Researcher: The target is regulatory protein VirG from Magnetococcales: MRQSLDGSPQRDHILIVEDDEGIRELLTDYLTQNGFICSALPDGSKLRETMDRARPDLVVMDLMLPGEDGLTLTRNLRAGATTAHIPIIMLTARVEETDRIIGLEMGADDYLPKPFNPRELLARINSVMRRARSEPVTKSDSSPVKGYRFSGWYLDIASRKLSAPDGEPITLSRKEYELLNIFLQNPQTLLNRDAIMMRYGGREASPFERGIDVQIGRLRKRLQYDNADPQEMIKTVWGQGYMLDVLVETMI

The starting nanobody, numbered sequentially along its chain, is: QVQLVESGGGLVQAGGSLRLSCAASESLFIFYNMGWFRQAPGPEREFVATIDLRSGATYYRNSVKGRFTISRDNAKNTVYLQMNNMKPEDTAVYYCAADSWLSRDPRNRFAYWGQGTQVTVSS

Modelled complex:
Amino acid sequence: MRQSLDGSPQRDHILIVEDDEGIRELLTDYLTQNGFICSALPDGSKLRETMDRARPDLVVMDLMLPGEDGLTLTRNLRAGATTAHIPIIMLTARVEETDRIIGLEMGADDYLPKPFNPRELLARINSVMRRARSEPVTKSDSSPVKGYRFSGWYLDIASRKLSAPDGEPITLSRKEYELLNIFLQNPQTLLNRDAIMMRYGGREASPFERGIDVQIGRLRKRLQYDNADPQEMIKTVWGQGYMLDVLVETMI
Amino acid sequence: QVQLVESGGGLVQAGGSLRLSCAASESLFIFYNMGWFRQAPGPEREFVATIDLRSGATYYRNSVKGRFTISRDNAKNTVYLQMNNMKPEDTAVYYCAADSWLSRDPRNRFAYWGQGTQVTVSS
Repeated sequence: MRQSLDGSPQRDHILIVEDDEGIRELLTDYLTQNGFICSALPDGSKLRETMDRARPDLVVMDLMLPGEDGLTLTRNLRAGATTAHIPIIMLTARVEETDRIIGLEMGADDYLPKPFNPRELLARINSVMRRARSEPVTKSDSSPVKGYRFSGWYLDIASRKLSAPDGEPITLSRKEYELLNIFLQNPQTLLNRDAIMMRYGGREASPFERGIDVQIGRLRKRLQYDNADPQEMIKTVWGQGYMLDVLVETMI
Repeated sequence: QVQLVESGGGLVQAGGSLRLSCAASESLFIFYNMGWFRQAPGPEREFVATIDLRSGATYYRNSVKGRFTISRDNAKNTVYLQMNNMKPEDTAVYYCAADSWLSRDPRNRFAYWGQGTQVTVSS
């Protein structure tokens, strides 16, 4: 990496490859405000020329591009001697798990489903670049969680208040809050009873263990809106456990 | 600046239909959810419908469920409220509202609001 003549560090350069003009402008503005130099392309047609002119420190690559798709472009960058080591974060459009696995197998360093919070993209950029440089954990990687958004609901950590999709607050018991928080920290992940108890930690696990199924039932009723199915979000996987089967945005 | 602009309001006969549009000045990509509230003469805005733009989940006030449908068109950055079998009690100013990751306070569940559009249902 180059340094300026006065010895101050160069600002990191992010290349954004995204065909949606609104997303391209939004990300460029956001990342520039957060201390990066940004270049943006609507597709891969000028990718090699752009990299020859000013090599980026990281590429944000949309999976769904006109012409050559983002997977093919990622593979080609990994095949190039001068580009093989540049970190790549793949943006996805809520595609199958198979597409995520294929993206990582083709050499993406991380992925981020759309729609996403640009703060989450920023955190992933910082994490990926820290790993590429073997730098210590930055302050942004340790920022406290403010809350979680999921399927129109919001849980605020500071107040422990749950907001329904209509914006109305719902007070949770301590056990309901703790259980919901465990699920929100492990979205779309199967948790058996032992896994739930381990996340409660230690001595408190024994009394809660006898009541986990009851607490799941109570939490389901809290998450029920307009007479929706109580298992709509927290699903039972018979013989295996429970899963919060919705997308979760972590607010930092 | 994020701006929300409602259109499609007006006068309709009881039993009739009307479609409201809410055009966003930005891609719908920046929103977690968008929805509709209404205010008749009185102290507070009333929830009508919302859509979670990531999952597609929709939620309705009980009094409009089955009659109103919220939908979106990502290409036009627009959310719609299709209002069928309208009743005089649906008369109100209808506001589009949104929750965005651009909001500095995530506890403000609907930080962005349109100017409102009048809907009047004659008996």

Where does it sit?

Modeller: Its CDR2 and CDR3 meet the target's strands and loops from R149 to G167, while CDR1 reaches toward target L26 and the framework meets Y225 and D226. All structures and binding outcomes here are computed, with no experiment behind them.

Researcher: Do W101→R, F110→Y and A111→N in CDR3 improve on the start, or regress?

Modeller: A large predicted regression, with no reliable placement. Binder W101 rests against target L26, N117 and P118, whereas the other two positions hardly engage. Losing its ring may matter, but no swap is isolated.

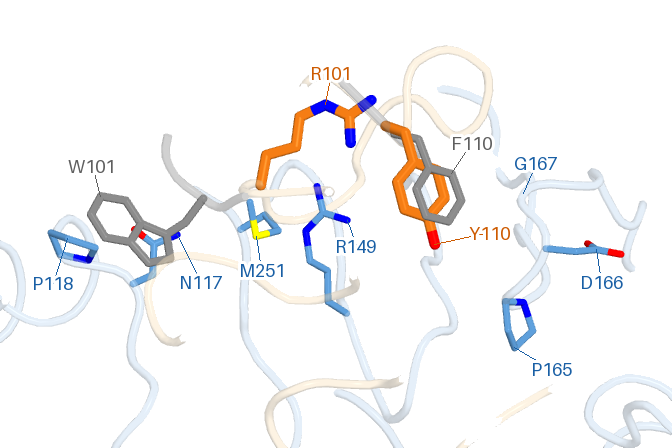
W101→R and F110→Y overlaid on the earlier pose near target N117, P118 and P165, with old side chains gray, new ones orange and target residues blue. Throughout, dashed lines are the polar contacts of just the one model drawn; some don't hold up in repeat predictions, and the text doesn't count them.

Researcher: What do I30→F and R54→T do to the interaction?

Modeller: They loosen it greatly in the prediction, leaving the pose uncertain. CDR1's I30 touches target L26, and CDR2's R54 forms a salt bridge with target E249. Threonine cannot replace that charge.

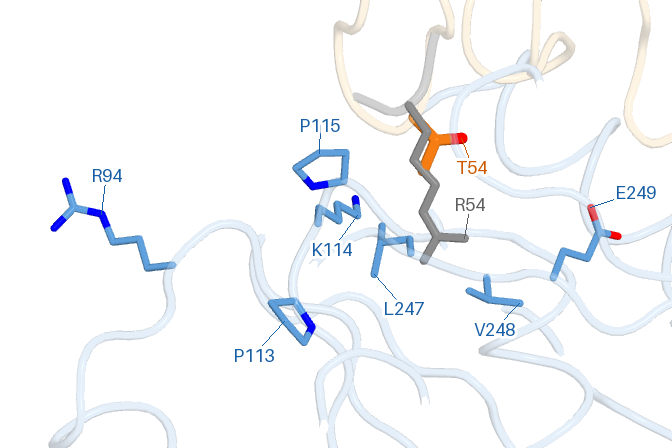
R54→T near target P115, L247 and E249.

Researcher: With D99→E and S103→N in CDR3, is the complex more or less stable?

Modeller: Less stable, as modelled, and not dependably placed. Binder D99 pairs with target R149, while S103 has no lasting contact. Glutamate keeps the charge, but its extra length may disturb the pairing.

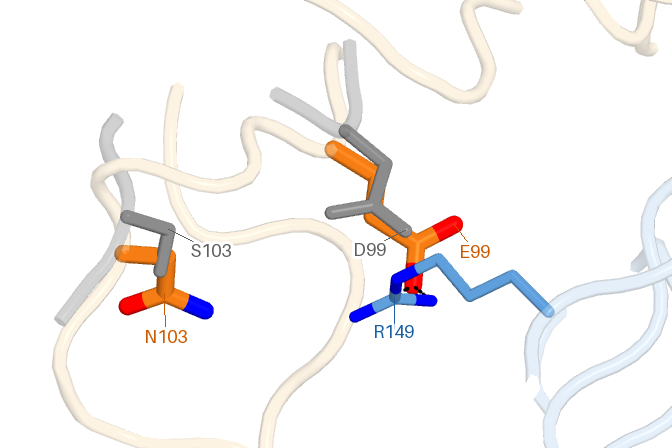
D99→E and S103→N beside target R149.

Researcher: Are Y32→E and R104→L a step forward or back?

Modeller: A long step back, computationally, with no settled pose. Binder Y32 hydrogen-bonds to target N117 and lies against R149, E249 and M251; R104 only grazes the target. Glutamate removes the ring and might repel E249.

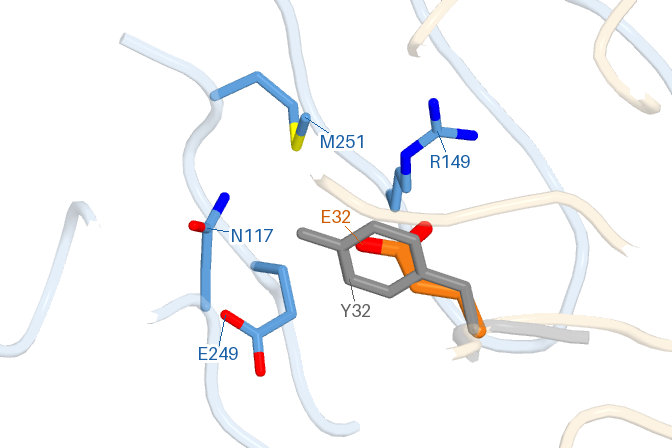
Y32→E overlaid on the earlier pose, near target N117, R149, E249 and M251.

Researcher: How do Y59→G, W101→V and P106→M affect the interaction?

Modeller: It is predicted to loosen sharply, and the placement becomes doubtful. Binder Y59 contacts target S151, P165 and Y225, W101 covers L26, and P106 meets R149 and Y154. Shrinking both aromatics probably sacrifices considerable packing.

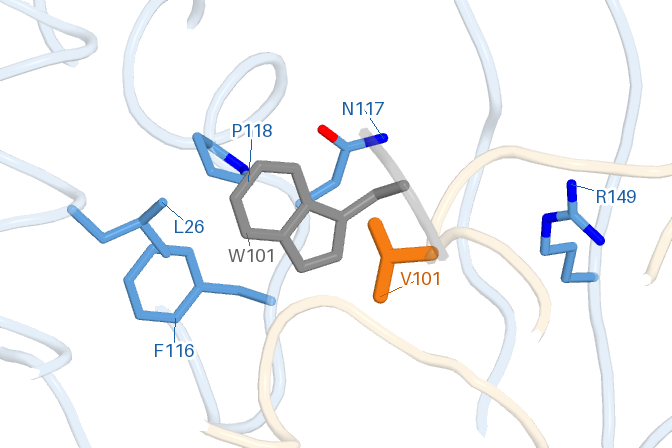
W101→V overlaid on the earlier pose, near target L26, N117 and P118.

Researcher: Would R54→T with W101→R raise or lower stability?

Modeller: Raise it, by prediction, making this the running best. Binder T54 gives up the salt bridge to target E249, but R101 forms one and still touches L26. Y32 loses its bond to N117. Both swaps appeared in poorer variants, so the handover of E249 plausibly makes them work together.

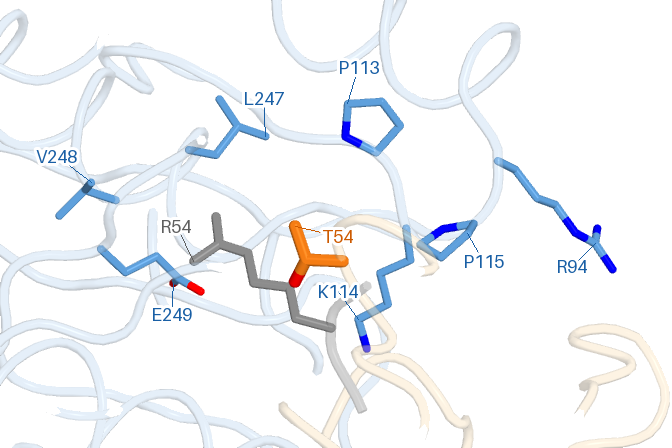
R54→T near target P115, L247 and E249.

Researcher: Do Y59→H, R101→N and R109→S improve or regress on that?

Modeller: They regress heavily in the model, which finds no trustworthy pose. Asparagine cannot keep binder R101's salt bridge, serine is probably too short for R109's bonds to the target backbone at G152, S163 and A164, and histidine offers less surface than Y59.

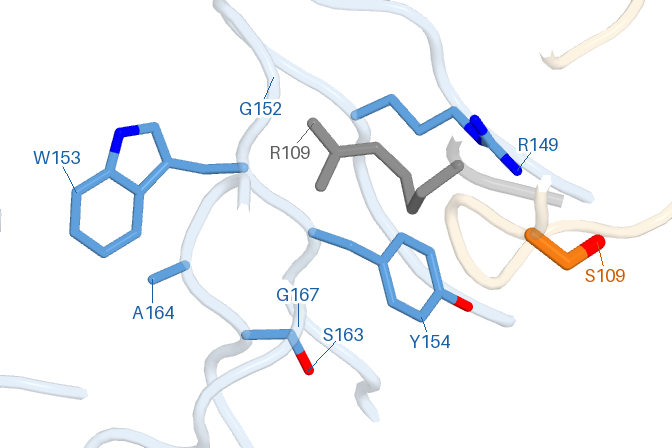
R109→S near target G152, Y154, S163 and A164.

Researcher: What happens to the interaction with N33→L, D99→E and R104→S?

Modeller: It is expected to tighten, and this becomes the running best. Binder L33 gains nonpolar contact with target P165. S104 trades a salt bridge with target D29 for a hydrogen bond to R149 and contact with Y154 and M251, while E99 only brushes R149. Binder Y32 now bonds to the backbone of target F150, S151 and G152, though K65 and P106 lose backbone bonds. The swaps share the credit.

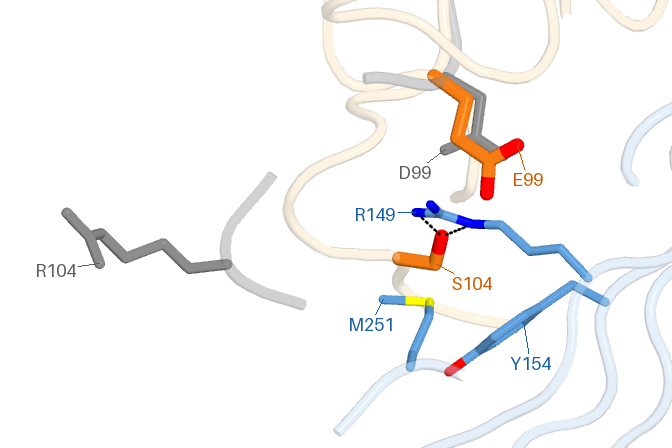
R104→S and D99→E near target R149, Y154 and M251, with the old binder overlaid on the new pose.

Researcher: With L33→I, S100→T and S104→D, does stability rise or fall?

Modeller: Predicted stability falls, and the pose shifts. Binder I33 still meets target P165 and T100 keeps its backbone bond to R149, but D104 loses serine's contacts. Y32 and D52 also lose bonds to the target's S151–G152 loop, which may contribute.

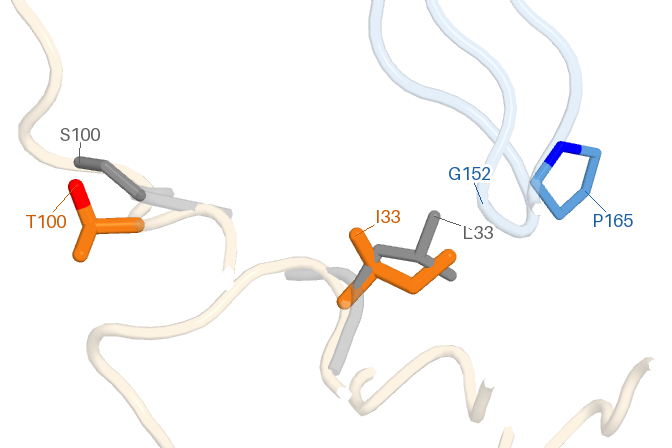
L33→I and S100→T near target G152 and P165, with the old binder overlaid on the new pose.

Researcher: Are Y59→D and S103→E an improvement or a regression?

Modeller: A large computed regression, without a credible pose. Binder S103 barely participates, but Y59 lies against target P165 and Y225, a largely nonpolar patch that probably suits a short acid poorly.

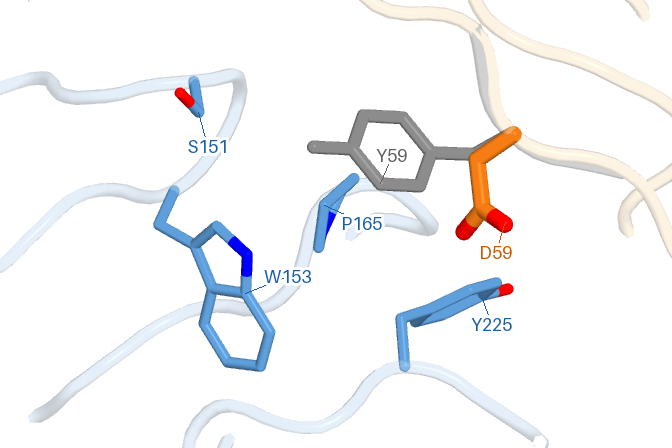
Y59→D overlaid on the earlier pose, near target S151, P165 and Y225.

Researcher: What do L102→G and F110→L do to the interaction?

Modeller: They loosen it greatly in the prediction, and the pose is unresolved. Both binder residues only skim the target, so contacts don't explain this. They may support CDR3's shape.

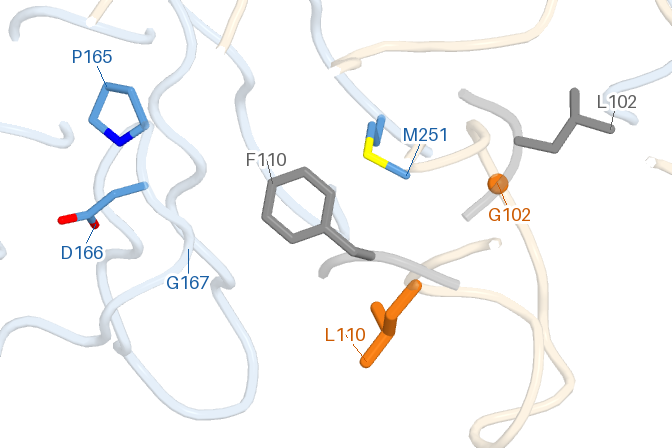
L102→G and F110→L overlaid on the earlier pose, near target D166, G167 and M251.

Researcher: Would T50→W and R109→Y make the complex more or less stable?

Modeller: Much less stable, as modelled, with placement in doubt. Binder T50 bonds to target P165's backbone, where tryptophan may crowd. Tyrosine is unlikely to reproduce R109's spread of hydrogen bonds.

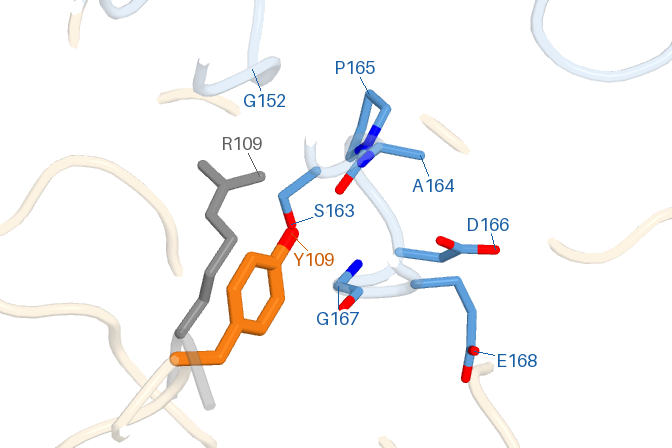
R109→Y overlaid on the earlier pose, near target G152, S163 and A164.

Researcher: Is R109→Y with Y59→F better or worse than the running best?

Modeller: Far worse by prediction, with no firm pose. Phenylalanine keeps binder Y59's ring but lacks its hydroxyl, the likely partner of target S151. R109→Y recurs, making it a suspect, though it is never tested alone.

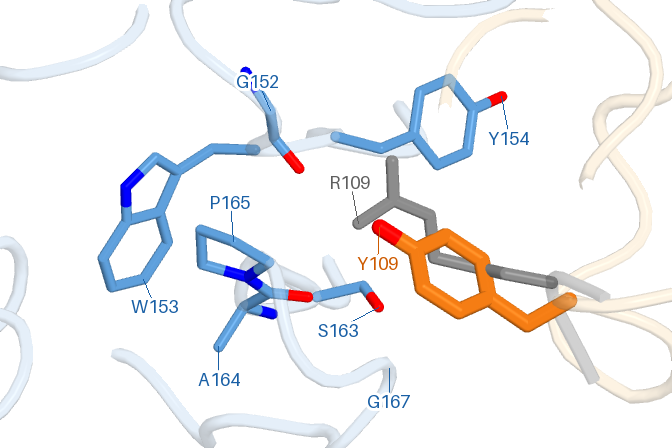
R109→Y overlaid on the earlier pose, near target G152, Y154, S163 and A164.

Researcher: How does the interaction respond to Y59→M and S100→W?

Modeller: It holds about level in the model, so the running best stays. Binder M59 loses the bond to target S151 but keeps contact with P165 and Y225. W100 retains its backbone bond to R149 and adds contact with L26, possibly compensating.

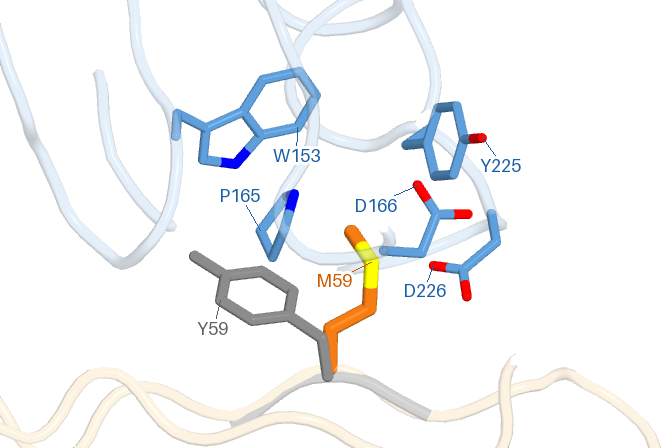
Y59→M near target P165 and Y225, with the old binder overlaid on the new pose.

Researcher: With Y59→E and E99→W, is the complex more or less stable?

Modeller: Far less stable, computationally, and not reliably positioned. Binder E59 would bring charge to the target's P165–Y225 patch. E99 scarcely contacts R149, but tryptophan's bulk there could disturb CDR3.

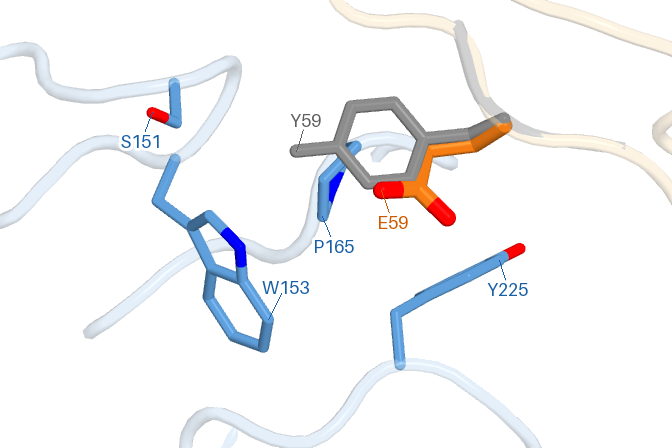
Y59→E overlaid on the earlier pose, near target S151, P165 and Y225.

Researcher: Do Y32→N and S104→P improve or regress?

Modeller: Neither; predicted binding is on par, and the running best stays. The pose shifts. Binder N32 bonds to target R149 instead of the F150–G152 backbone, and P104 keeps contact with Y154 and M251 but loses serine's bond. Binder F29 gains contact with target L63, M64 and D69, perhaps offsetting the losses.

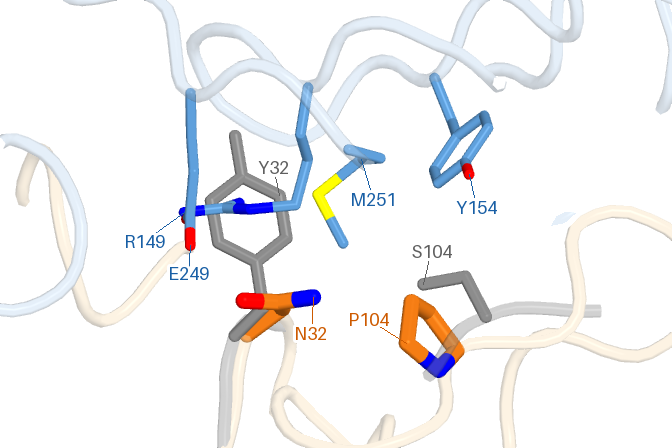
Y32→N and S104→P near target R149, Y154 and M251, with the old binder overlaid on the new pose.

Researcher: What do Y32→I, L33→Q and R107→V do to the interaction?

Modeller: They loosen it sharply in the prediction, leaving no convincing pose. Isoleucine's side chain cannot hydrogen-bond as binder Y32 does, and glutamine puts a polar group against target P165. Removing R107's charge near target K161 evidently doesn't make up the difference.

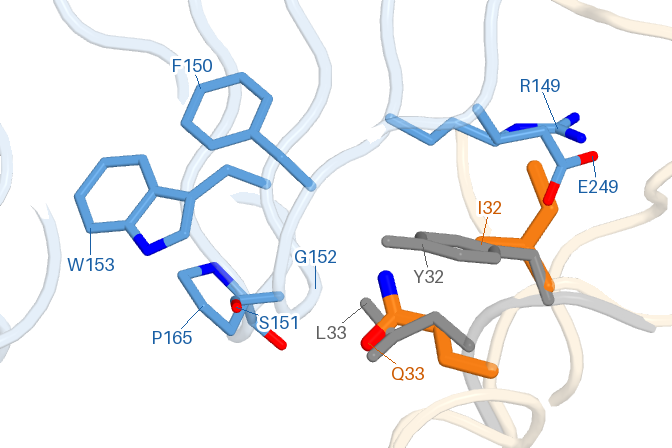
Y32→I and L33→Q overlaid on the earlier pose, near target F150, S151, G152 and P165.

Researcher: Which design is best overall?

Modeller: The one carrying N33→L, R54→T, D99→E, W101→R and R104→S. Its predicted binding is far better than the start's, though the interface is only moderately confident.

Its sequence is: QVQLVESGGGLVQAGGSLRLSCAASESLFIFYLMGWFRQAPGPEREFVATIDLTSGATYYRNSVKGRFTISRDNAKNTVYLQMNNMKPEDTAVYYCAAESRLSSDPRNRFAYWGQGTQVTVSS

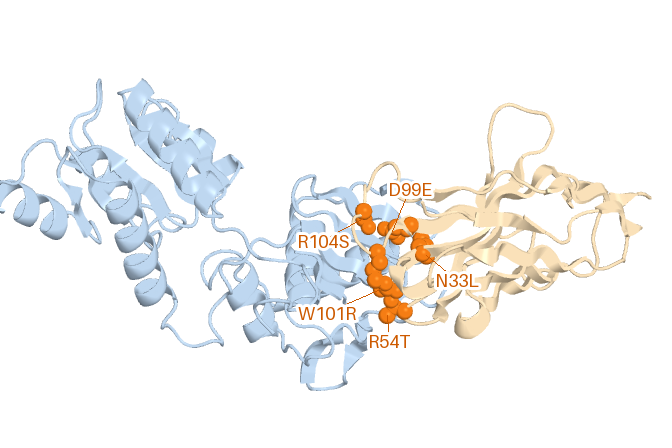
The final complex, with the target pale blue, the binder pale orange and side chains that differ from the start as orange spheres.

Researcher: What does this target want from a binder?

Modeller: The predictions favor hydrogen bonds to its exposed backbone, supplied by binder Y32, T50, D52, Y59 and R109, with nonpolar contact from L33 and Y59 at target P165. They favor a partner for target E249, here R101 alongside T54, and a small uncharged residue at binder 104 against Y154 and M251. Framework F47 and K65 cover target Y225 and D226.

Methionine at binder 59, asparagine at 32 and proline at 104 appear tolerable with their accompanying swaps. The predictions argue against acids at 32, 59 or 104, replacing R109, and trimming L102 and F110 together. Because every variant combines swaps, these preferences for individual positions remain inferences.